# Mutating a nanobody against a Cry1Ac domain D-VI-related protein

The target was the toxin Cry1Ac domain D-VI-related protein from Enterococcus hirae, possibly a single domain of it: MTVNAAQQVTVSDSTVRNAVEAVNNLFTDNTYTTLSPNTTTETIKEARTLILKAVGKCDIVHLSNLCKKAESLLLESTNSVDSAVLNAVEAVNNLFTDNT

The starting binder was this nanobody (VHH): QVQLVESGGGMVQPGGSLRLSCAASGFTFSDYLMSWVRRAPGKGPEWVSVILDIGGVSSYADSVEGRFTISRDNAKNTLYLQMNSLKPEDTALYYCARYSRIRGNELDYWGQGTQVTVSS

Here is the predicted structure of the unmutated complex.
């Protein structure tokens, strides 16, 4: 059973335009490899909201995957810093602890 | 093999509520956007709602907004549709459907549906 007619992506539709712009603004350029400095969990959530308003009008799965990539990059950056700090603290503590 | 099995349909009077469930198997449920679609007697399929693969953000057809709530539990591989303030025009066969990851505007699998009948 086919529920959706073959849908065309139109950039001129304001709903589609808003979704595409919100997603593109999460990244520094069209390679989608580096986050814009202004990207936060809130801007990603706003982009996701705009994507779902464009359902039936564009490729929402592709845009949603870009949001997942942005979220992954944001989380990866945070976790890497936290791990480095914890490792440094543990290394210092080991210098003052005579055990095992 | 992808399977989607809907349940929770039934007969209810106008103003009533039902909660539909969809059990998913045969694929990584948490990787896919999911939808509810309905087919009223003598009519073609009508999109009802969509939810992100991670949950949290949803969208609805105008005819059901404010009355229906889509949700998912990725740990249980289950999609839900809470239907409140039901109307006779909500009478339909309700399908759980999966969005293709390749052609993101297409639903590539759906179940057999669960019947919802709203009549006085």
């Amino acid at each position: 059973m086919t529920v959706n007619a073959a849908q065309q992506v139109t950039v001129s539709d304001s709903t589609v335009r808003n979704a595409v712009e919100a997603v593109n603004n999460l990244f520094t350029d069209n390679t989608y490899t580096t986050l814009s400095p202004n990207t936060t969990t809130e801007t990603i959530k706003e982009a996701r909201t705009l994507i779902l308003k464009a359902v039936g009008k564009c490729d929402i799965v592709h845009l949603s995957n870009l949001c997942k990539k942005a979220e992954s990059l944001l989380l990866e950056s945070t976790n890497s810093v936290d791990s480095a700090v914890l490792n440094a603290v543990e290394a210092v503590n080991n210098l003052f602890t005579d055990n095992t | 093999q992808v399977q989607l099995v809907e349940s929770g349909g039934g007969m209810v009077q106008p103003g009533g509520s039902l909660r539909l469930s969809c059990a998913a198997s045969g694929f990584t449920f948490s990787d896919y956007l999911m939808s509810w679609v309905r087919r009223a007697p003598g009519k073609g399929p009508e999109w009802v709602s969509v939810i992100l693969d991670i949950g949290g953000v949803s969208s609805y057809a105008d005819s059901v907004e404010g009355r229906f709530t889509i949700s998912r539990d990725n740990a249980k591989n289950t999609l839900y549709l809470q239907m409140n303030s039901l109307k006779p025009e909500d009478t339909a066969l309700y399908y759980c459907a999966r969005y293709s990851r390749i052609r993101g505007n297409e639903l590539d699998y759906w179940g057999q549906g669960t019947q919802v009948t709203v009549s006085s």

The site on the target consisted of two helical stretches and the loop between them. The first stretch presented Lys45, Arg48, Thr49, Leu52 and Lys53, the loop ran from Val55 to Asp59, and the second stretch presented Ile60, Val61, Ser64, Lys68 and Glu71. Residues are numbered sequentially along each chain, not by an antibody scheme.

Every structure and every verdict on binding here came from computation, not from experiment. The starting design, which could not be placed reliably on the target, served as the first running best.

1. L52W, in the binder's CDR2, underperformed the starting design in silico. Neither the leucine nor the tryptophan version had a dependable position on the target, so contacts could not explain the result. The large indole ring may simply have been harder to accommodate.

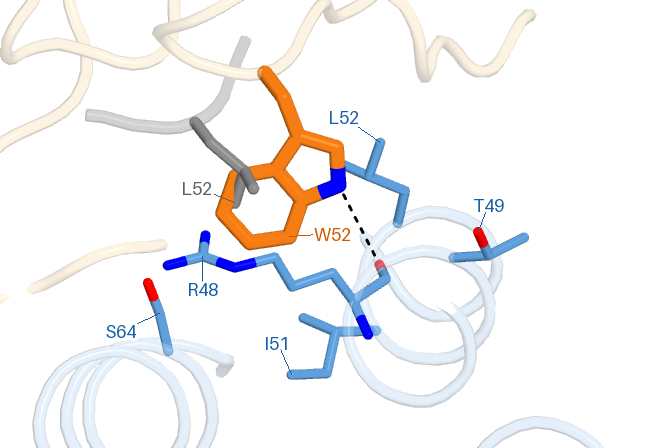
The L52W mutation is shown with the old side chain in gray, the new one in orange, and target Arg48, Thr49, Ile51, Leu52 and Ser64 in blue. In every panel, a dashed line is a polar contact in that particular model; the description keeps to bonds found in a majority of the models.

2. D53A, at the next CDR2 position, came out behind in the prediction. It removed a negative charge and left only a methyl group. With the binder's placement uncertain before and after, the loss could not be tied to a particular target residue in this round.

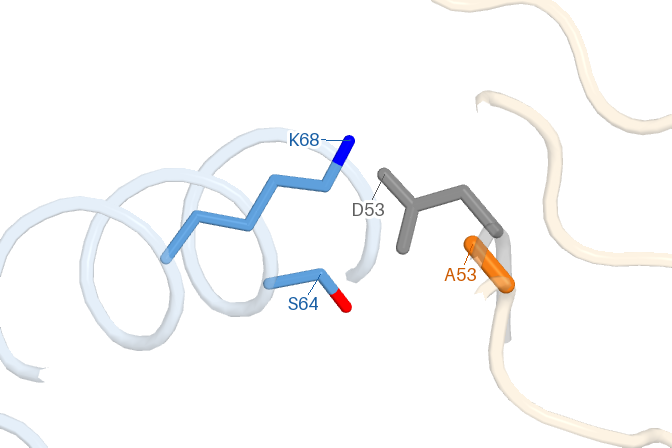
The D53A mutation is shown beside target Ser64 and Lys68.

3. With L33P, in CDR1, the prediction was about level with the starting design. Proline restricts the backbone and reaches less far than leucine, but neither version docked reliably enough to show what that meant at the interface. The binder kept Leu33.

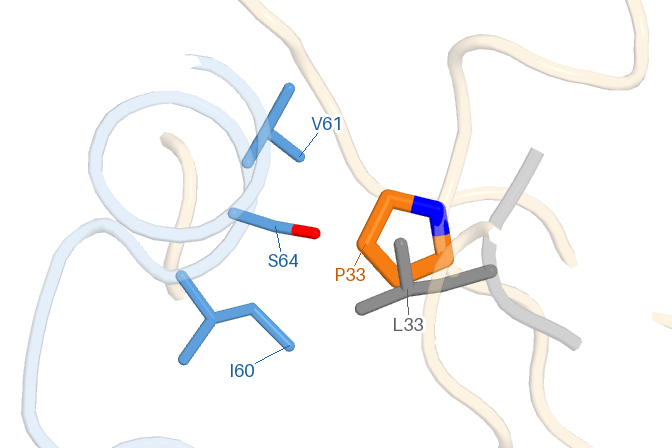
The L33P mutation is shown with target Ile60, Val61 and Ser64.

4. G104I, in CDR3, outperformed the starting design in silico by a wide margin. The binder now took up a well-defined position, with its Ile104 resting against Asp59 in the target's loop. Glycine has no side chain and leaves the backbone very flexible, so the branched isoleucine plausibly both supplied a contact surface and steadied CDR3. This variant became the running best.

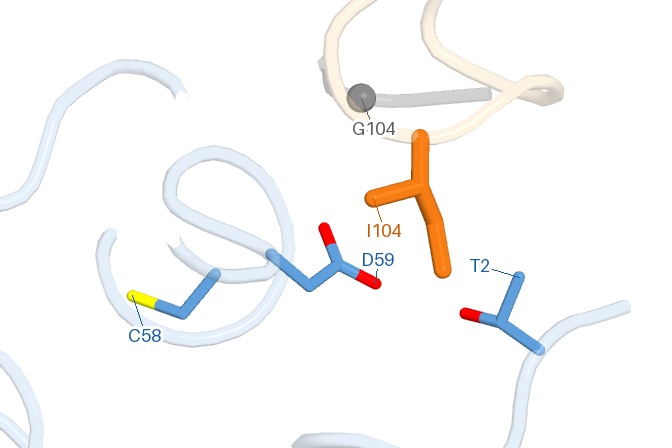
The G104I mutation is shown near target Thr2, Cys58 and Asp59, with the old binder laid onto the new pose.

5. I54N, in CDR2, came out behind the running best in the prediction. The binder's Ile54 had grazed target Arg48, Lys68 and Glu71, whereas asparagine kept only a faint contact with Arg48. These charged target residues have hydrocarbon stems, which isoleucine may have covered better than a polar amide could.

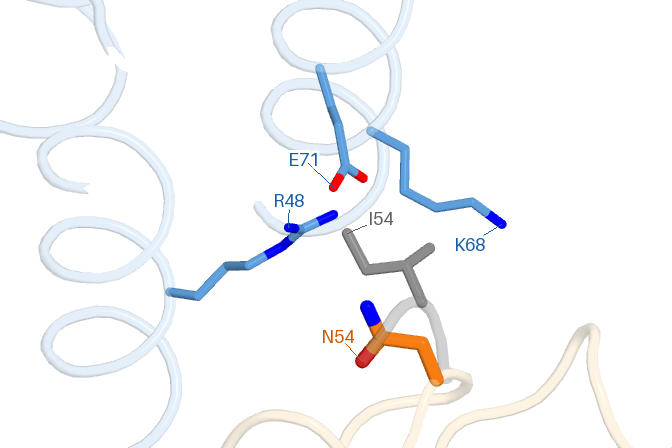
The I54N mutation is shown with target Arg48, Lys68 and Glu71.

6. R101Q, in CDR3, came out ahead in the prediction. Arginine and glutamine each only brushed target Val61, so the contacts did not account for the gain. One possibility is that shedding a positive charge helped near a site rich in lysine. Gln101 was carried forward alongside Ile104.

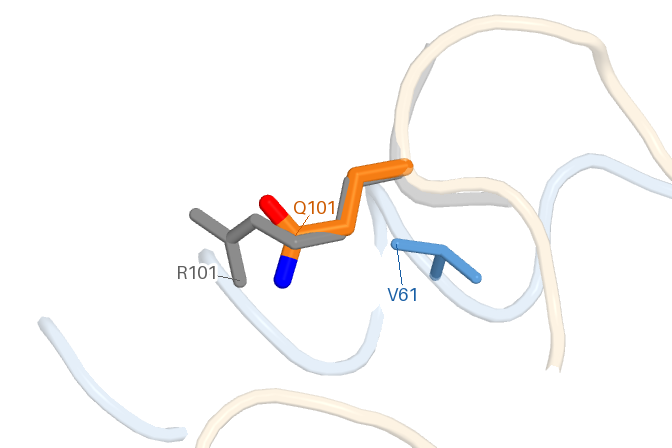
The R101Q mutation is shown near target Val61, with the old binder superimposed on the new pose.

7. Q101F, at the same position, underperformed the new running best heavily in silico. Phenylalanine made the same marginal contact with target Val61 as glutamine had, and the binder shifted on the target. The ring apparently found no hydrophobic pocket to repay its bulk.

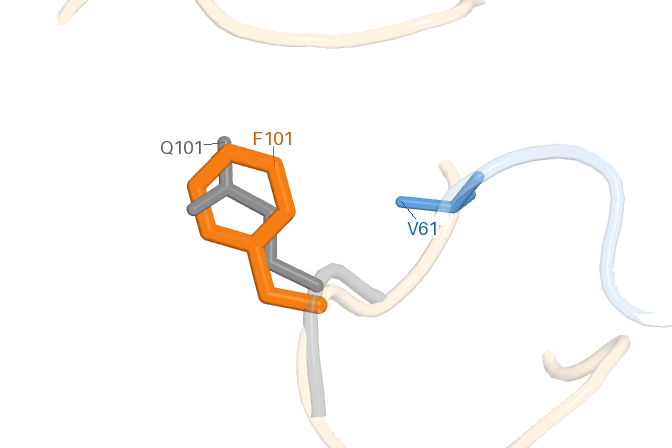
The Q101F mutation is shown near target Val61, with the old binder laid onto the new pose.

8. I51A, in CDR2, came out far behind in the prediction. Neither side chain made a lasting contact with the target, yet the interface changed. Binder Val50 lost its contact with target Leu52 and binder Val57 lost target Thr49, while binder Leu33 and Tyr99 both gained target Val61. The binder's Ile51 probably supported CDR2 from within, showing how a residue can matter without facing the target.

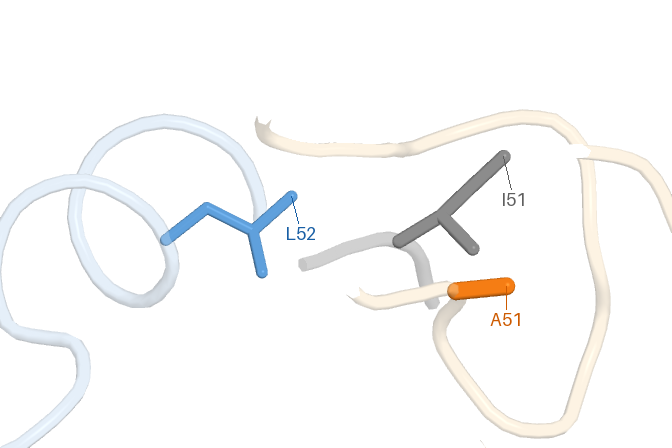
The I51A mutation is shown with target Leu52.

9. L52Y underperformed the running best in silico. The binder's Leu52 had lain against target Arg48 and target Leu52. Tyrosine kept both contacts, reached target Ser64 and formed a hydrogen bond to the backbone of target Arg48. Together with the tryptophan of round 1, this suggested that the position suited a compact aliphatic side chain better than an aromatic one, even when the ring added contacts.

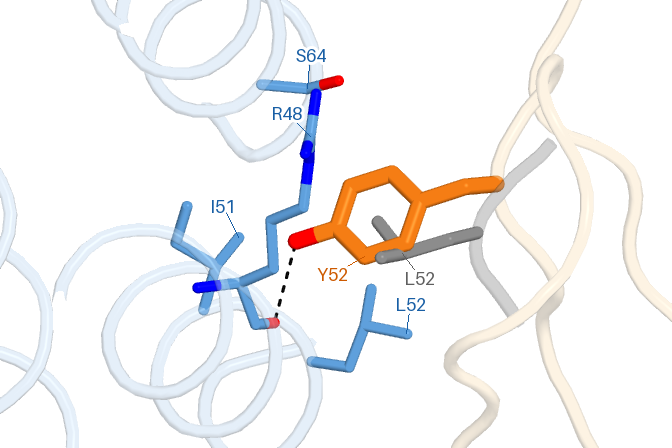
The L52Y mutation is shown among target Arg48, Ile51, Leu52 and Ser64.

10. V50L, at the start of CDR2, put the design far behind in the prediction. The binder's Val50 had sat against target Leu52, but with leucine there the binder could no longer be placed with confidence. Both side chains are hydrophobic, so shape was the likely problem: leucine is longer and branches farther from the backbone.

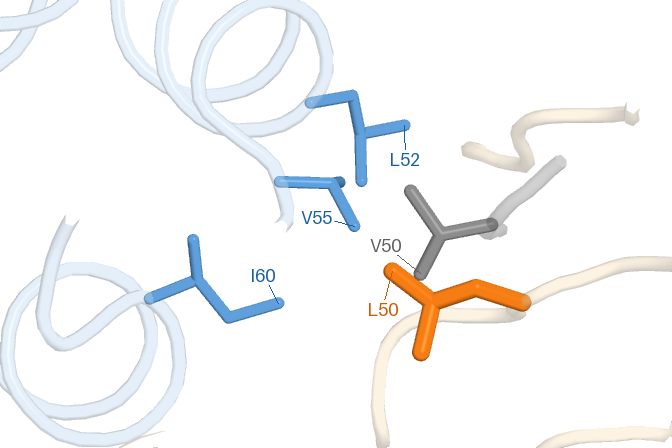
The V50L mutation is shown with target Leu52, Val55 and Ile60.

11. V57A, also in CDR2, underperformed in silico. The binder's Val57 had fitted against target Arg48, Thr49 and Leu52, while alanine only skimmed the last of these. The binder shifted, and its Val50 lost target Leu52. New contacts from binder Leu33 and Tyr99 to target Val61, and from binder Ile54 to target Lys68, apparently did not make up for what was lost along the first helix.

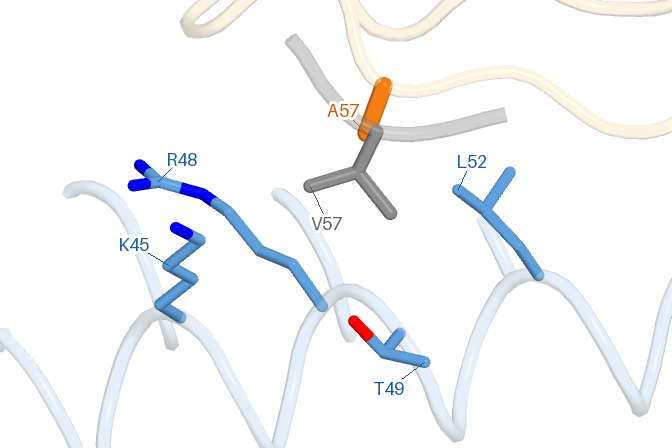
The V57A mutation is shown with target Lys45, Arg48, Thr49 and Leu52.

12. S58E, in CDR2, left the prediction essentially unchanged. Serine and glutamate each made only glancing contact with target Leu52, and the added charge found no partner. The position seemed to contribute little to the interface, and the running best retained Ser58.

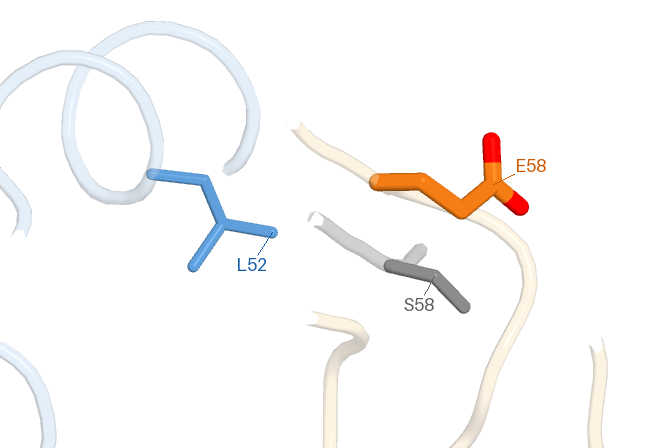
The S58E mutation is shown beside target Leu52.

13. S59Y, one position further along, outperformed the running best in silico. The binder's Ser59 had touched target Leu52 and hydrogen-bonded to its backbone. Tyrosine gave up that bond but spread across target Leu52, Lys53 and Val55. A broad ring can cover nonpolar side chains and a lysine stem together, which was probably worth more here than the hydrogen bond. Tyr59 joined Gln101 and Ile104 in the running best.

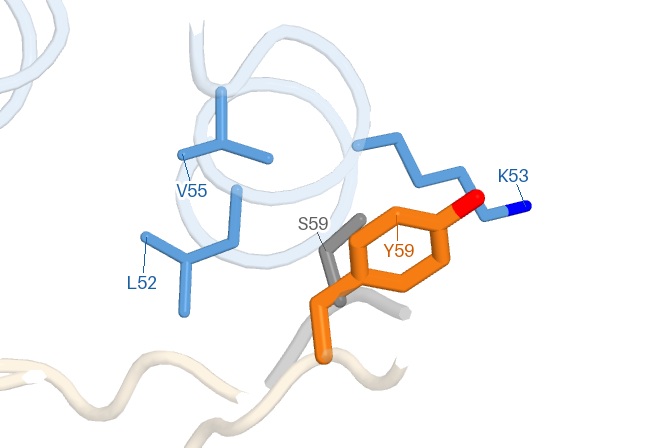
The S59Y mutation is shown with target Leu52, Lys53 and Val55.

14. V57G came out behind this running best in the prediction. Valine's contacts with target Arg48, Thr49 and Leu52 shrank to a light touch on target Leu52. Elsewhere, binder Asp53 settled against target Lys68, and binder Ile54 against target Arg48 and Lys68. As with alanine, gains by other residues did not seem to replace valine's fit against the helix.

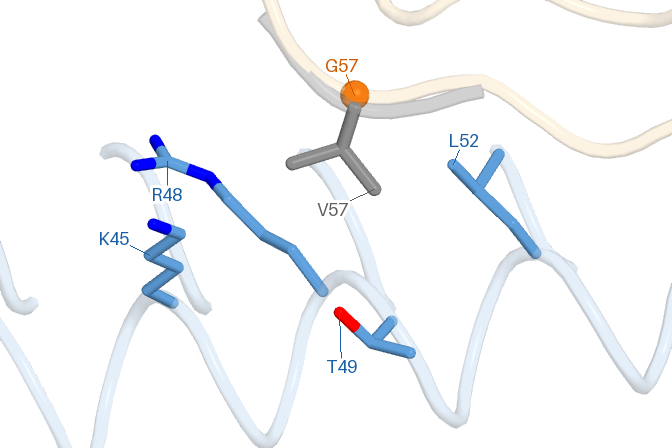
The V57G mutation is shown near target Lys45, Arg48, Thr49 and Leu52.

15. D53E underperformed in silico by a large margin. The binder's Asp53 had formed a salt bridge with target Lys68. Glutamate kept the bridge, pressed against that lysine and hydrogen-bonded to target Ser64. Binder Val57 also gained target Lys45, and binder Asn105 formed a hydrogen bond to the backbone of target Cys58. These additions did not explain the drop. Read alongside D53A, the result suggested that both the charge and the short reach of aspartate mattered.

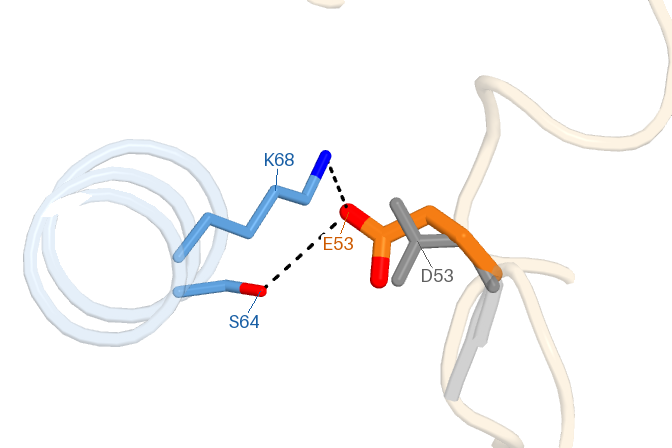
The D53E mutation is shown with target Ser64 and Lys68.

16. With L33M, the design came out far behind in the prediction. The binder's Leu33 had rested on target Ile60, whereas methionine reached target Leu52 and Val61 as well, and binder Asn105 again gained a hydrogen bond to the backbone of target Cys58. The contacts offered no clear cause. A longer, more flexible chain may have crowded the interface, which would fit the neutral result for compact proline, although that came from a design with no reliable placement.

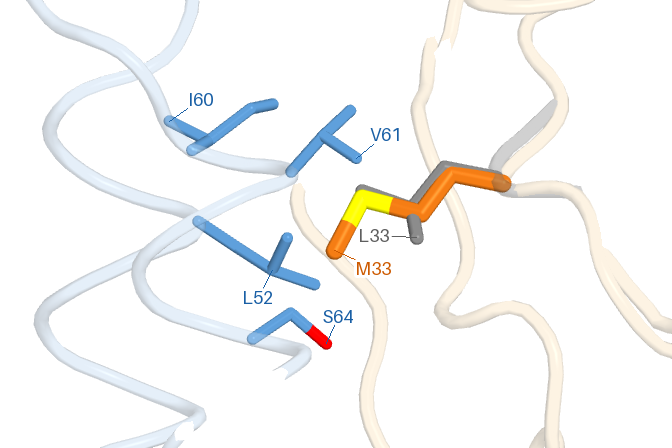
The L33M mutation is shown among target Leu52, Ile60, Val61 and Ser64.

17. Q101L underperformed the running best severely in silico. The binder's Gln101 had made only slight contact with target Val61, yet with leucine the model no longer settled on a trustworthy arrangement. Both hydrophobic replacements had fared far worse than glutamine, and arginine had also trailed it. The position therefore seemed to favor a neutral polar side chain, for reasons that direct contacts did not reveal.

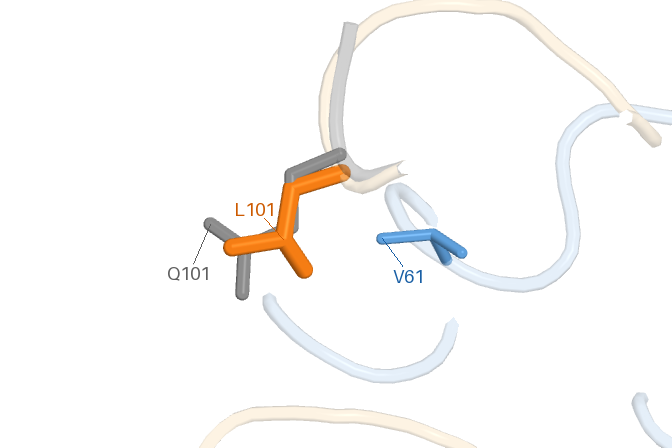
The Q101L mutation is shown near target Val61, with the variant laid onto the earlier design's pose.

The best design overall was S59Y/R101Q/G104I, the running best since round 13. It came out far ahead of the starting design in the prediction, and its interface was modelled with confidence.

Its sequence was: QVQLVESGGGMVQPGGSLRLSCAASGFTFSDYLMSWVRRAPGKGPEWVSVILDIGGVSYYADSVEGRFTISRDNAKNTLYLQMNSLKPEDTALYYCARYSQIRINELDYWGQGTQVTVSS

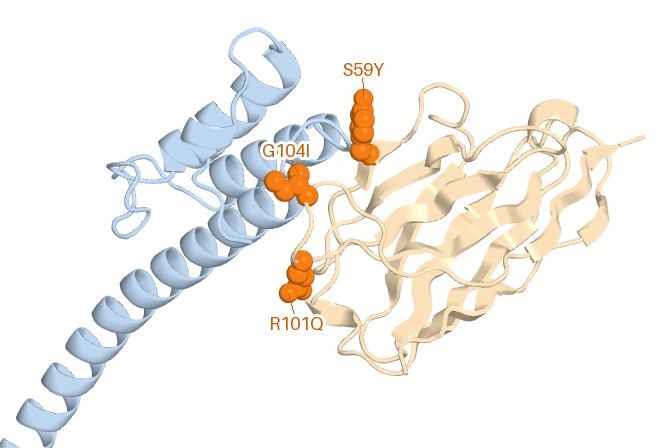
The whole final complex is shown with the target in pale blue, the binder in pale orange and the side chains that differ from the start as orange spheres.

Against this target, the predictions favored a binder that covered the nonpolar patch formed by target Leu52, Val55 and Ile60. CDR2 carried much of that interface, with binder Val50, Leu52, Val57 and Tyr59 all meeting target Leu52. The first three did best as compact, branched aliphatic residues, while position 59 favored a tyrosine ring that also reached target Lys53 and Val55. Binder Val50 and the framework residue Trp47 lay against target Val55 too, and binder Leu33 and Tyr99 covered target Ile60.

Around that patch, the predictions favored a short acidic side chain at binder position 53 to pair with target Lys68, and isoleucine rather than glycine at position 104 against target Asp59, next to the contact between binder Asn105 and target Gly56. They also favored the binder's hydrophobic Ile51 and Ile54 and its neutral, polar Gln101, although these made little or no contact with the target.

The changes to avoid in the binder, by the same predictions, were aromatic rings at position 52, longer side chains at 33, 50 and 53, trimmed ones at 51, 53 and 57, asparagine at 54, and hydrophobic residues at 101. Several variants added contacts or hydrogen bonds and still fell behind, so the size and shape of each side chain appeared to be a better guide to predicted binding than how much of the target it touched.